# Minibinder substitutions against a MerR family regulator

A helical tyrosine stood out in the binding site of this target, a MerR family transcriptional regulator from Actinomycetes. Two helices of the 68-residue starting minibinder rested against it.

Target sequence: MRIGELATRTGVPARMLRYYEEQGLITPRRLANGYREYDERLVLRVRKIRGLLDSGIPTRIIGDMLPCLDGTQATIVADPDPELRALLVEQREKMTERISFLEQNRDALTRYIEAMDAAQGHR

Starting binder: MSDSEIFKLLLRIGRKYAEEAKRTGRKLSREEVLRLAEEILREKGIEEEVVEEFAIMAYGNYIVYLAR

That residue, target Tyr19, lay between the charged Arg15 and Glu22 and the nonpolar Met16 and Leu53. The binder's third helix continued across the target's Gly56 and Pro58 to Leu87. All structures and changes in binding were computed, not measured. Each design was made from the parent, meaning the best design up to that point.

Design 1. E53L and G60E changed binder helix 3. Glu53 had formed a salt bridge with target Arg50 and lain against Pro13 and Met16, while Gly60 had grazed target Gly56 and Pro58. In this variant, predicted recognition of the target was far poorer, and the parent was kept. No reliable pose emerged. Losing the salt bridge or crowding the target loop could each have been responsible.

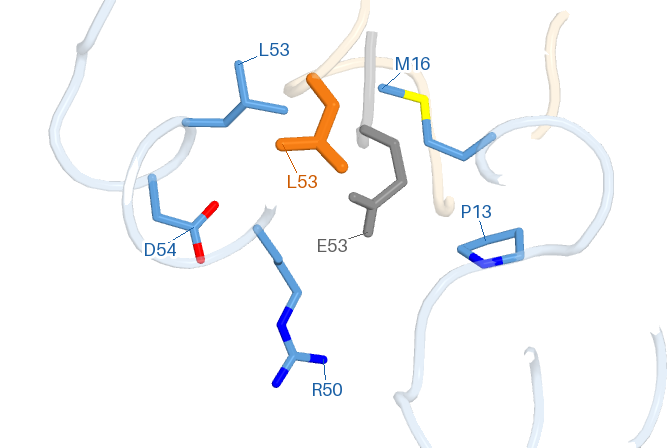
E53L near target Pro13, Met16 and Arg50, with the old side chain gray, the new one orange and target residues blue. The close-ups each come from a single predicted structure, whose polar contacts are dashed; the discussion ignores those that don't recur across predictions.

Design 2. D3Y replaced binder Asp3, which had paired with target Arg15 and touched Tyr19 and the like-charged Glu22. F54L removed a ring lying on target Met16 and Tyr19. Of the two, parent and variant, the better predicted binder was the parent, by far. The variant could not be placed confidently. Tyrosine may have been too bulky, or leucine a poor substitute for the aromatic face.

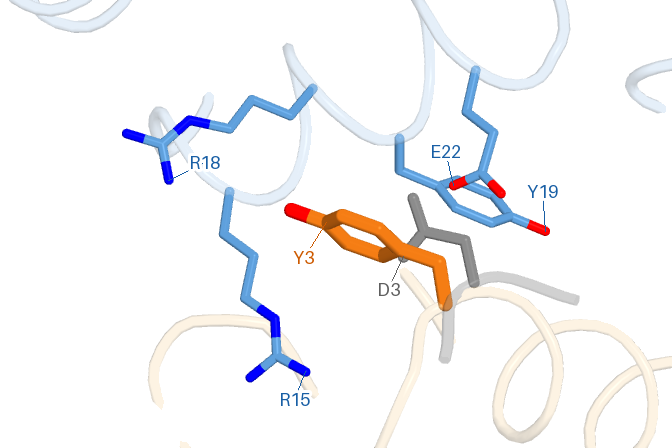
D3Y beside target Arg15, Tyr19 and Glu22.

Design 3. D3N neutralized the same binder aspartate, and E53D shortened the glutamate that had reached target Pro13, Met16 and Arg50. According to the prediction, the variant bound better than the parent, and both substitutions were carried forward. Asn3 hydrogen-bonded to target Arg15 and Glu22, Asp53 retained the Arg50 salt bridge, and binder Ile56 gained contact with target Asp54. The amide probably relieved repulsion from Glu22, although neither substitution was tested alone.

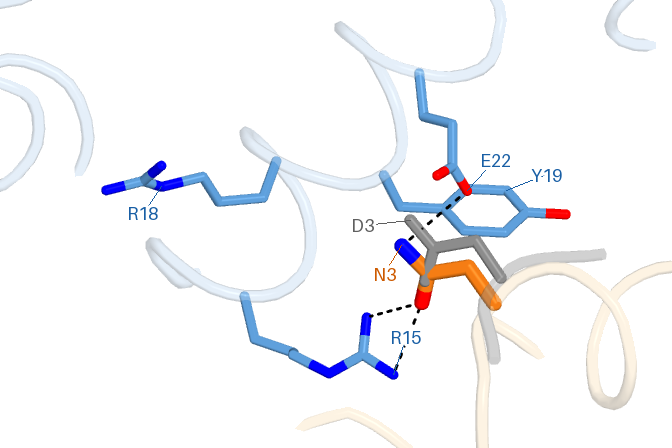
D3N with target Arg15, Tyr19 and Glu22.

Design 4. G60Y and A67Y put rings at two small binder positions. Gly60 had skimmed target Gly56 and Pro58, and Ala67 had rested on target Glu83 and Leu84. Modelled recognition of the target was much poorer in this variant, and the parent stayed. There was no dependable pose to inspect, but either ring might have held helix 3 away from the target.

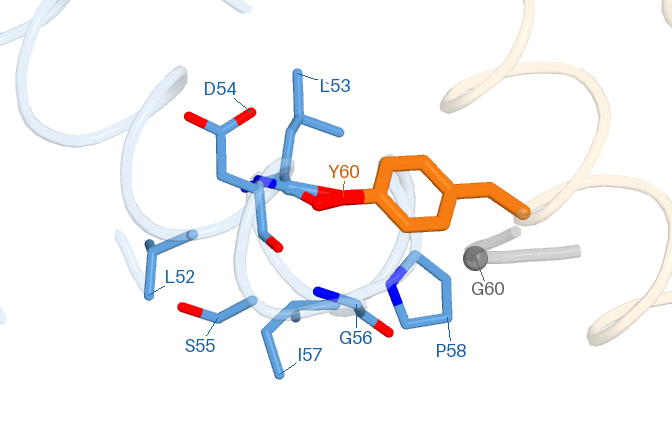
G60Y alongside target Gly56, Ile57 and Pro58.

Design 5. N3K and I6E added charges to binder helix 1, where Asn3 had hydrogen-bonded to target Arg15 and Glu22 and Ile6 had just reached Arg15. Between parent and variant, the prediction strongly favored the parent. The variant's placement was uncertain. Lysine cannot both donate and accept hydrogen bonds as an amide does, and it may have been repelled by Arg15.

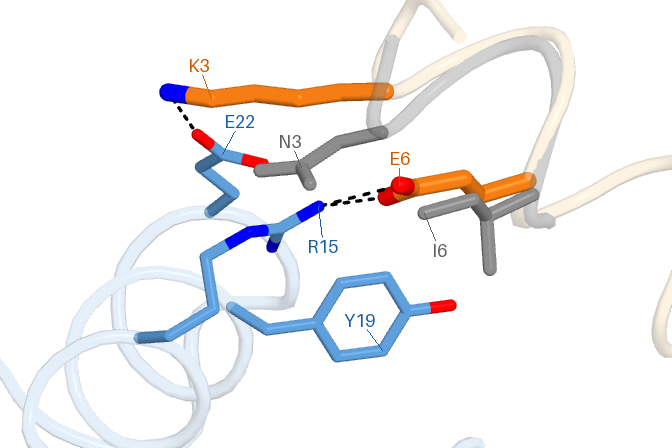
N3K and I6E near target Arg15, Tyr19 and Glu22.

Design 6. V50W enlarged a binder loop residue nestled against target Pro13, Arg15 and Met16, and A67Y again replaced the alanine on target Glu83 and Leu84. The variant was predicted to bind far worse than the parent and was dropped. No convincing complex formed in the model. Tryptophan may have overfilled the valine's space, though A67Y, shared with design 4, was also suspect.

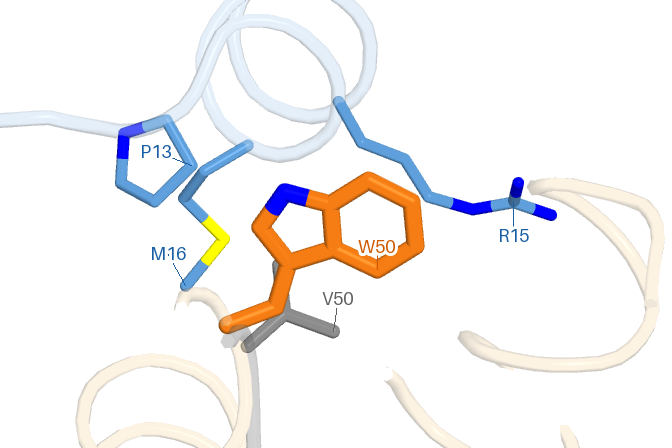
V50W against target Pro13, Arg15 and Met16.

Design 7. N3D restored the binder's original aspartate in place of the amide bonded to target Arg15 and Glu22. F54Y added a hydroxyl to the ring on target Met16 and Tyr19. In this variant, computed recognition was far poorer, so the parent remained. The pose was unresolved. Since the starting binder had accommodated Asp3, a poorly placed hydroxyl plausibly added to any renewed repulsion.

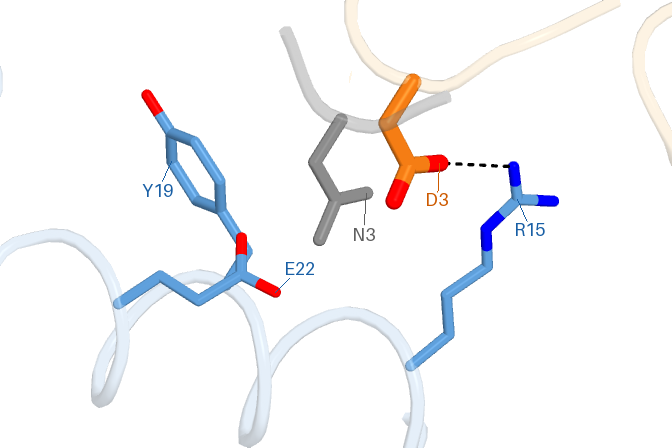
N3D beside target Arg15, Tyr19 and Glu22.

Design 8. R30H replaced a binder arginine hydrogen-bonded to the backbone of target Asp54, and I56E replaced an isoleucine touching target Leu53 and Asp54. Of the two, the better predicted binder was the parent. His30 made only glancing contact, while binder Glu56 and Asp53 both sat near the negative charge of target Asp54. That repulsion and the lost hydrogen bond probably outweighed new links from binder Met1 and Glu47 to target Arg15.

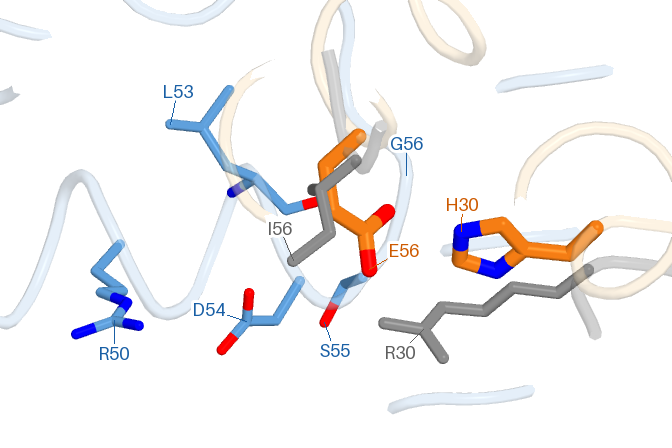
I56E and R30H around target Leu53, Asp54 and Gly56.

Design 9. M57E replaced a binder methionine that had touched target Met16, Tyr19, Tyr20, Leu53 and Thr59. I63S shrank a residue lying on target Leu87. According to the prediction, the variant bound better than the parent, which it replaced. Glu57 lay against target Pro58 and hydrogen-bonded to the backbone and side chain of Thr59, while Ser63 still met Leu87. Binder Met1 and Glu47 engaged target Arg15, and binder Arg68 paired with target Asp81. The Thr59 bonds may have more than repaid the lost nonpolar contact, but their share was not isolated.

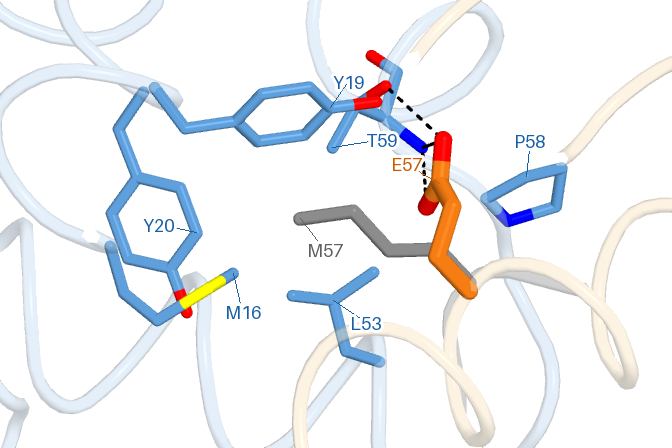
M57E among target Met16, Tyr19, Pro58 and Thr59.

Design 10. G60Y and V64M enlarged two binder residues facing target Pro58, which Gly60 had brushed and Val64 had rested on. Predicted recognition of the target was much poorer in the variant, and neither substitution was kept. No trustworthy pose was found. As in design 4, there may have been no room for tyrosine over the target loop.

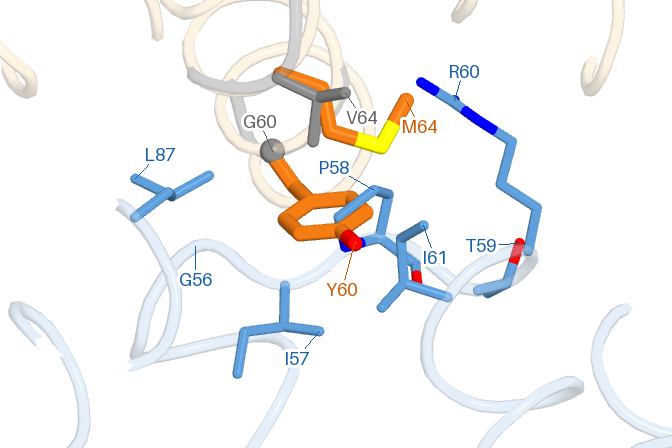
G60Y and V64M, overlaid on the parent's pose, near target Gly56, Pro58 and Ile61.

Design 11. R30S shortened binder Arg30, by then only lightly touching target Asp54. Y65F removed the hydroxyl from binder Tyr65, which had no steady partner on the target. Of parent and variant, the parent was expected to bind better and was retained. Neither new residue held a contact with the target, and the contacts did little to explain the decline.

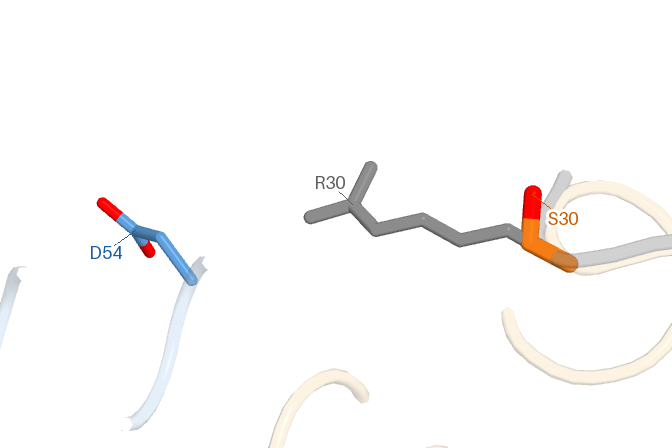
R30S near target Asp54.

Design 12. F54I replaced the binder ring on target Met16 and Tyr19, and E57Q neutralized the glutamate bonded to target Thr59. The variant was computed to bind far worse than the parent and was set aside. Its position on the target was undetermined. Branched isoleucine may have fitted badly where a flat ring had been, and glutamine may have accepted hydrogen bonds less strongly than a carboxylate.

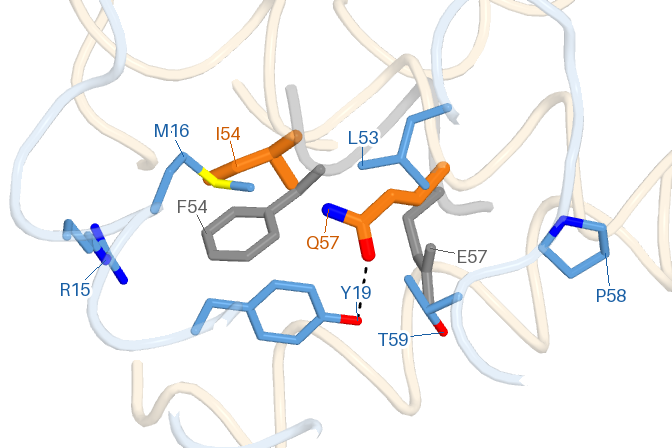
E57Q and F54I with target Met16, Tyr19 and Thr59.

Design 13. N3I and G60L introduced nonpolar side chains where binder Asn3 had bonded to target Arg15 and Glu22, and where binder Gly60 had skirted target Gly56 and Pro58. In this variant, modelled recognition was far poorer, leaving the parent in place. No pose was credible. Isoleucine could not replace the amide's hydrogen bonds, and leucine may have crowded the loop.

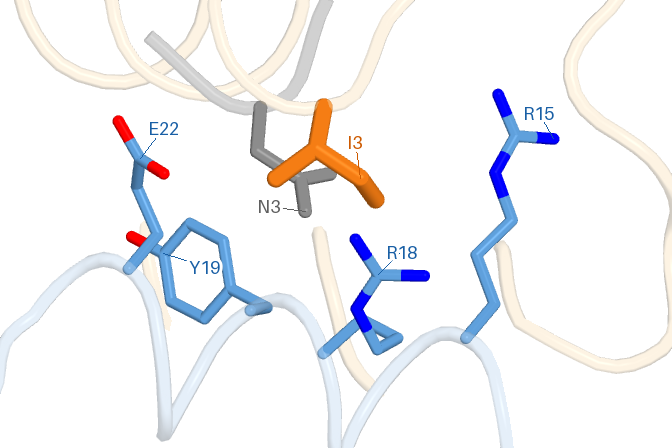
N3I facing target Arg15, Tyr19 and Glu22.

Design 14. L10S and I56N made two binder residues polar. Leu10 had marginal contact with target Tyr19, and Ile56 had leaned on target Leu53. Of the two designs, the parent was by far the better predicted binder. The variant lacked a well-defined pose. Asparagine probably suited Leu53 poorly, and serine may have weakened the packing between the binder's own helices.

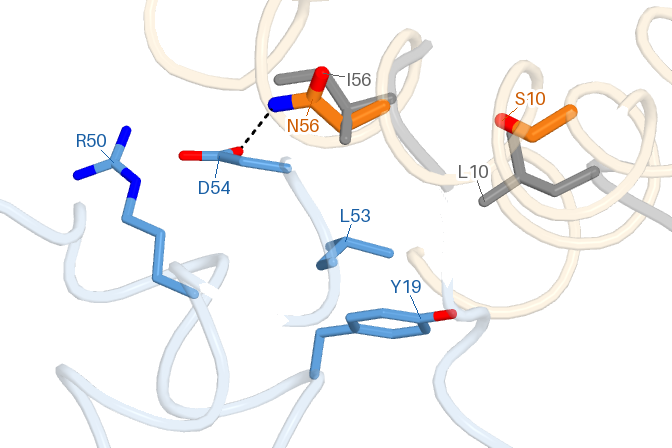
I56N and L10S near target Tyr19 and Leu53.

Design 15. I6V trimmed a binder residue at the edge of target Arg15, and L34I reshaped one in binder helix 2 that had no lasting target contact. According to the prediction, the variant bound better, and it became the parent. Val6 still only grazed Arg15, and Ile34 made no steady contact, but binder Glu47 now packed against its salt-bridge partner Arg15. A subtle adjustment of the helices was possible, though the contacts gave no clear explanation.

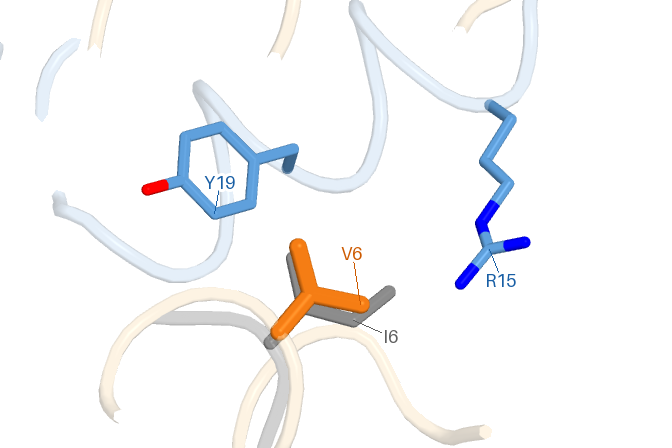
I6V beside target Arg15 and Tyr19.

Design 16. N3M and E47I replaced two binder partners of target Arg15. Asn3 had hydrogen-bonded to it and to Glu22, and Glu47 had formed a salt bridge with it. Predicted recognition was poorer in this variant, and the parent was kept. Both new side chains still touched Arg15, but the polar bonds were gone, and binder Val50 lost contact with target Met16. Nonpolar contact alone apparently served this charged patch less well.

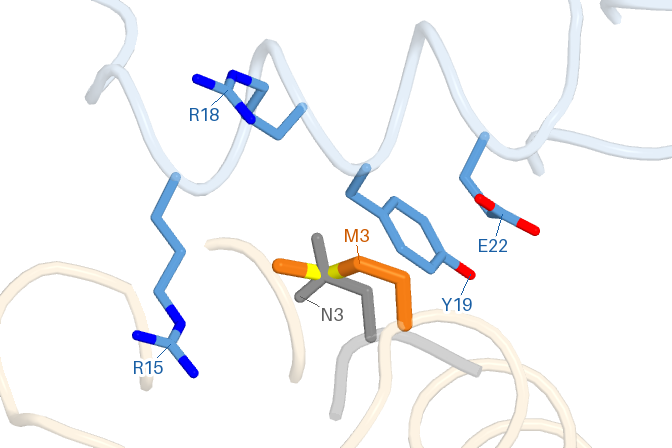
N3M with target Arg15, Tyr19 and Glu22.

Design 17. G60F and N61Y placed rings at adjacent binder positions. Both old residues had lightly touched target Pro58, and Gly60 had also reached Gly56. Between parent and variant, the better computed binder was the parent, by a wide margin. No reliable complex was obtained. Crowding at the target loop again seemed likely, although Gly60 was never changed alone.

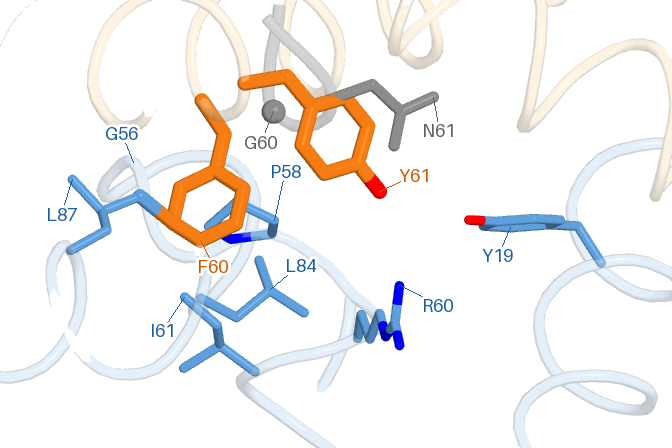
G60F and N61Y near target Gly56, Pro58 and Ile61.

The best overall was design 15, which carried D3N, I6V, L34I, E53D, M57E and I63S. It was predicted to bind far better than the starting binder, with a confidently modelled interface.

Final binder: MSNSEVFKLLLRIGRKYAEEAKRTGRKLSREEVIRLAEEILREKGIEEEVVEDFAIEAYGNYSVYLAR

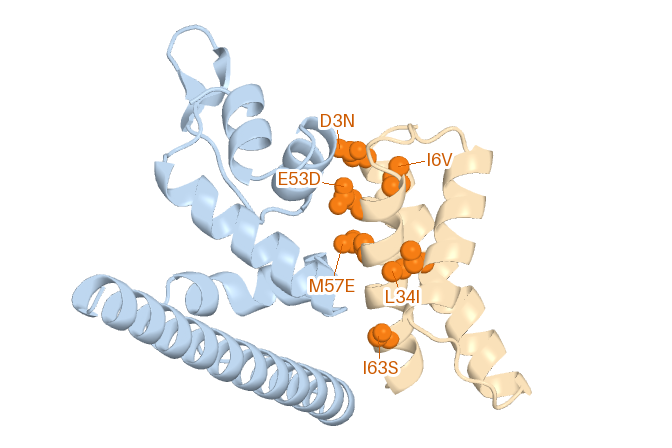
The final complex, with the target pale blue, the binder pale orange and the side chains that differ from the start as orange spheres.

The predictions favored polar partners for the target's charged residues: a neutral amide at binder position 3 between Arg15 and Glu22, glutamate at 47 for Arg15, and aspartate at 53 for Arg50. They also favored binder Arg30 at the backbone of target Asp54, and binder Glu57, which hydrogen-bonded to target Thr59 and, in the final model, Tyr19. The preferred nonpolar contacts were binder Val50 on target Pro13 and Met16, Phe54 on target Met16 and Tyr19, Ile56 on target Leu53, and Val64 on target Pro58.

Because substitutions came in pairs, each of these preferences was an inference. Predicted binding fell sharply in every design that replaced binder Gly60 or Phe54, or put tyrosine at 67. It also fell in those that made position 56 polar or removed Arg30. The predictions thus favored keeping helix 3 free of bulk over target Gly56 and Pro58, adding no acids beside target Glu22 or Asp54, and preserving the polar bonds around target Arg15.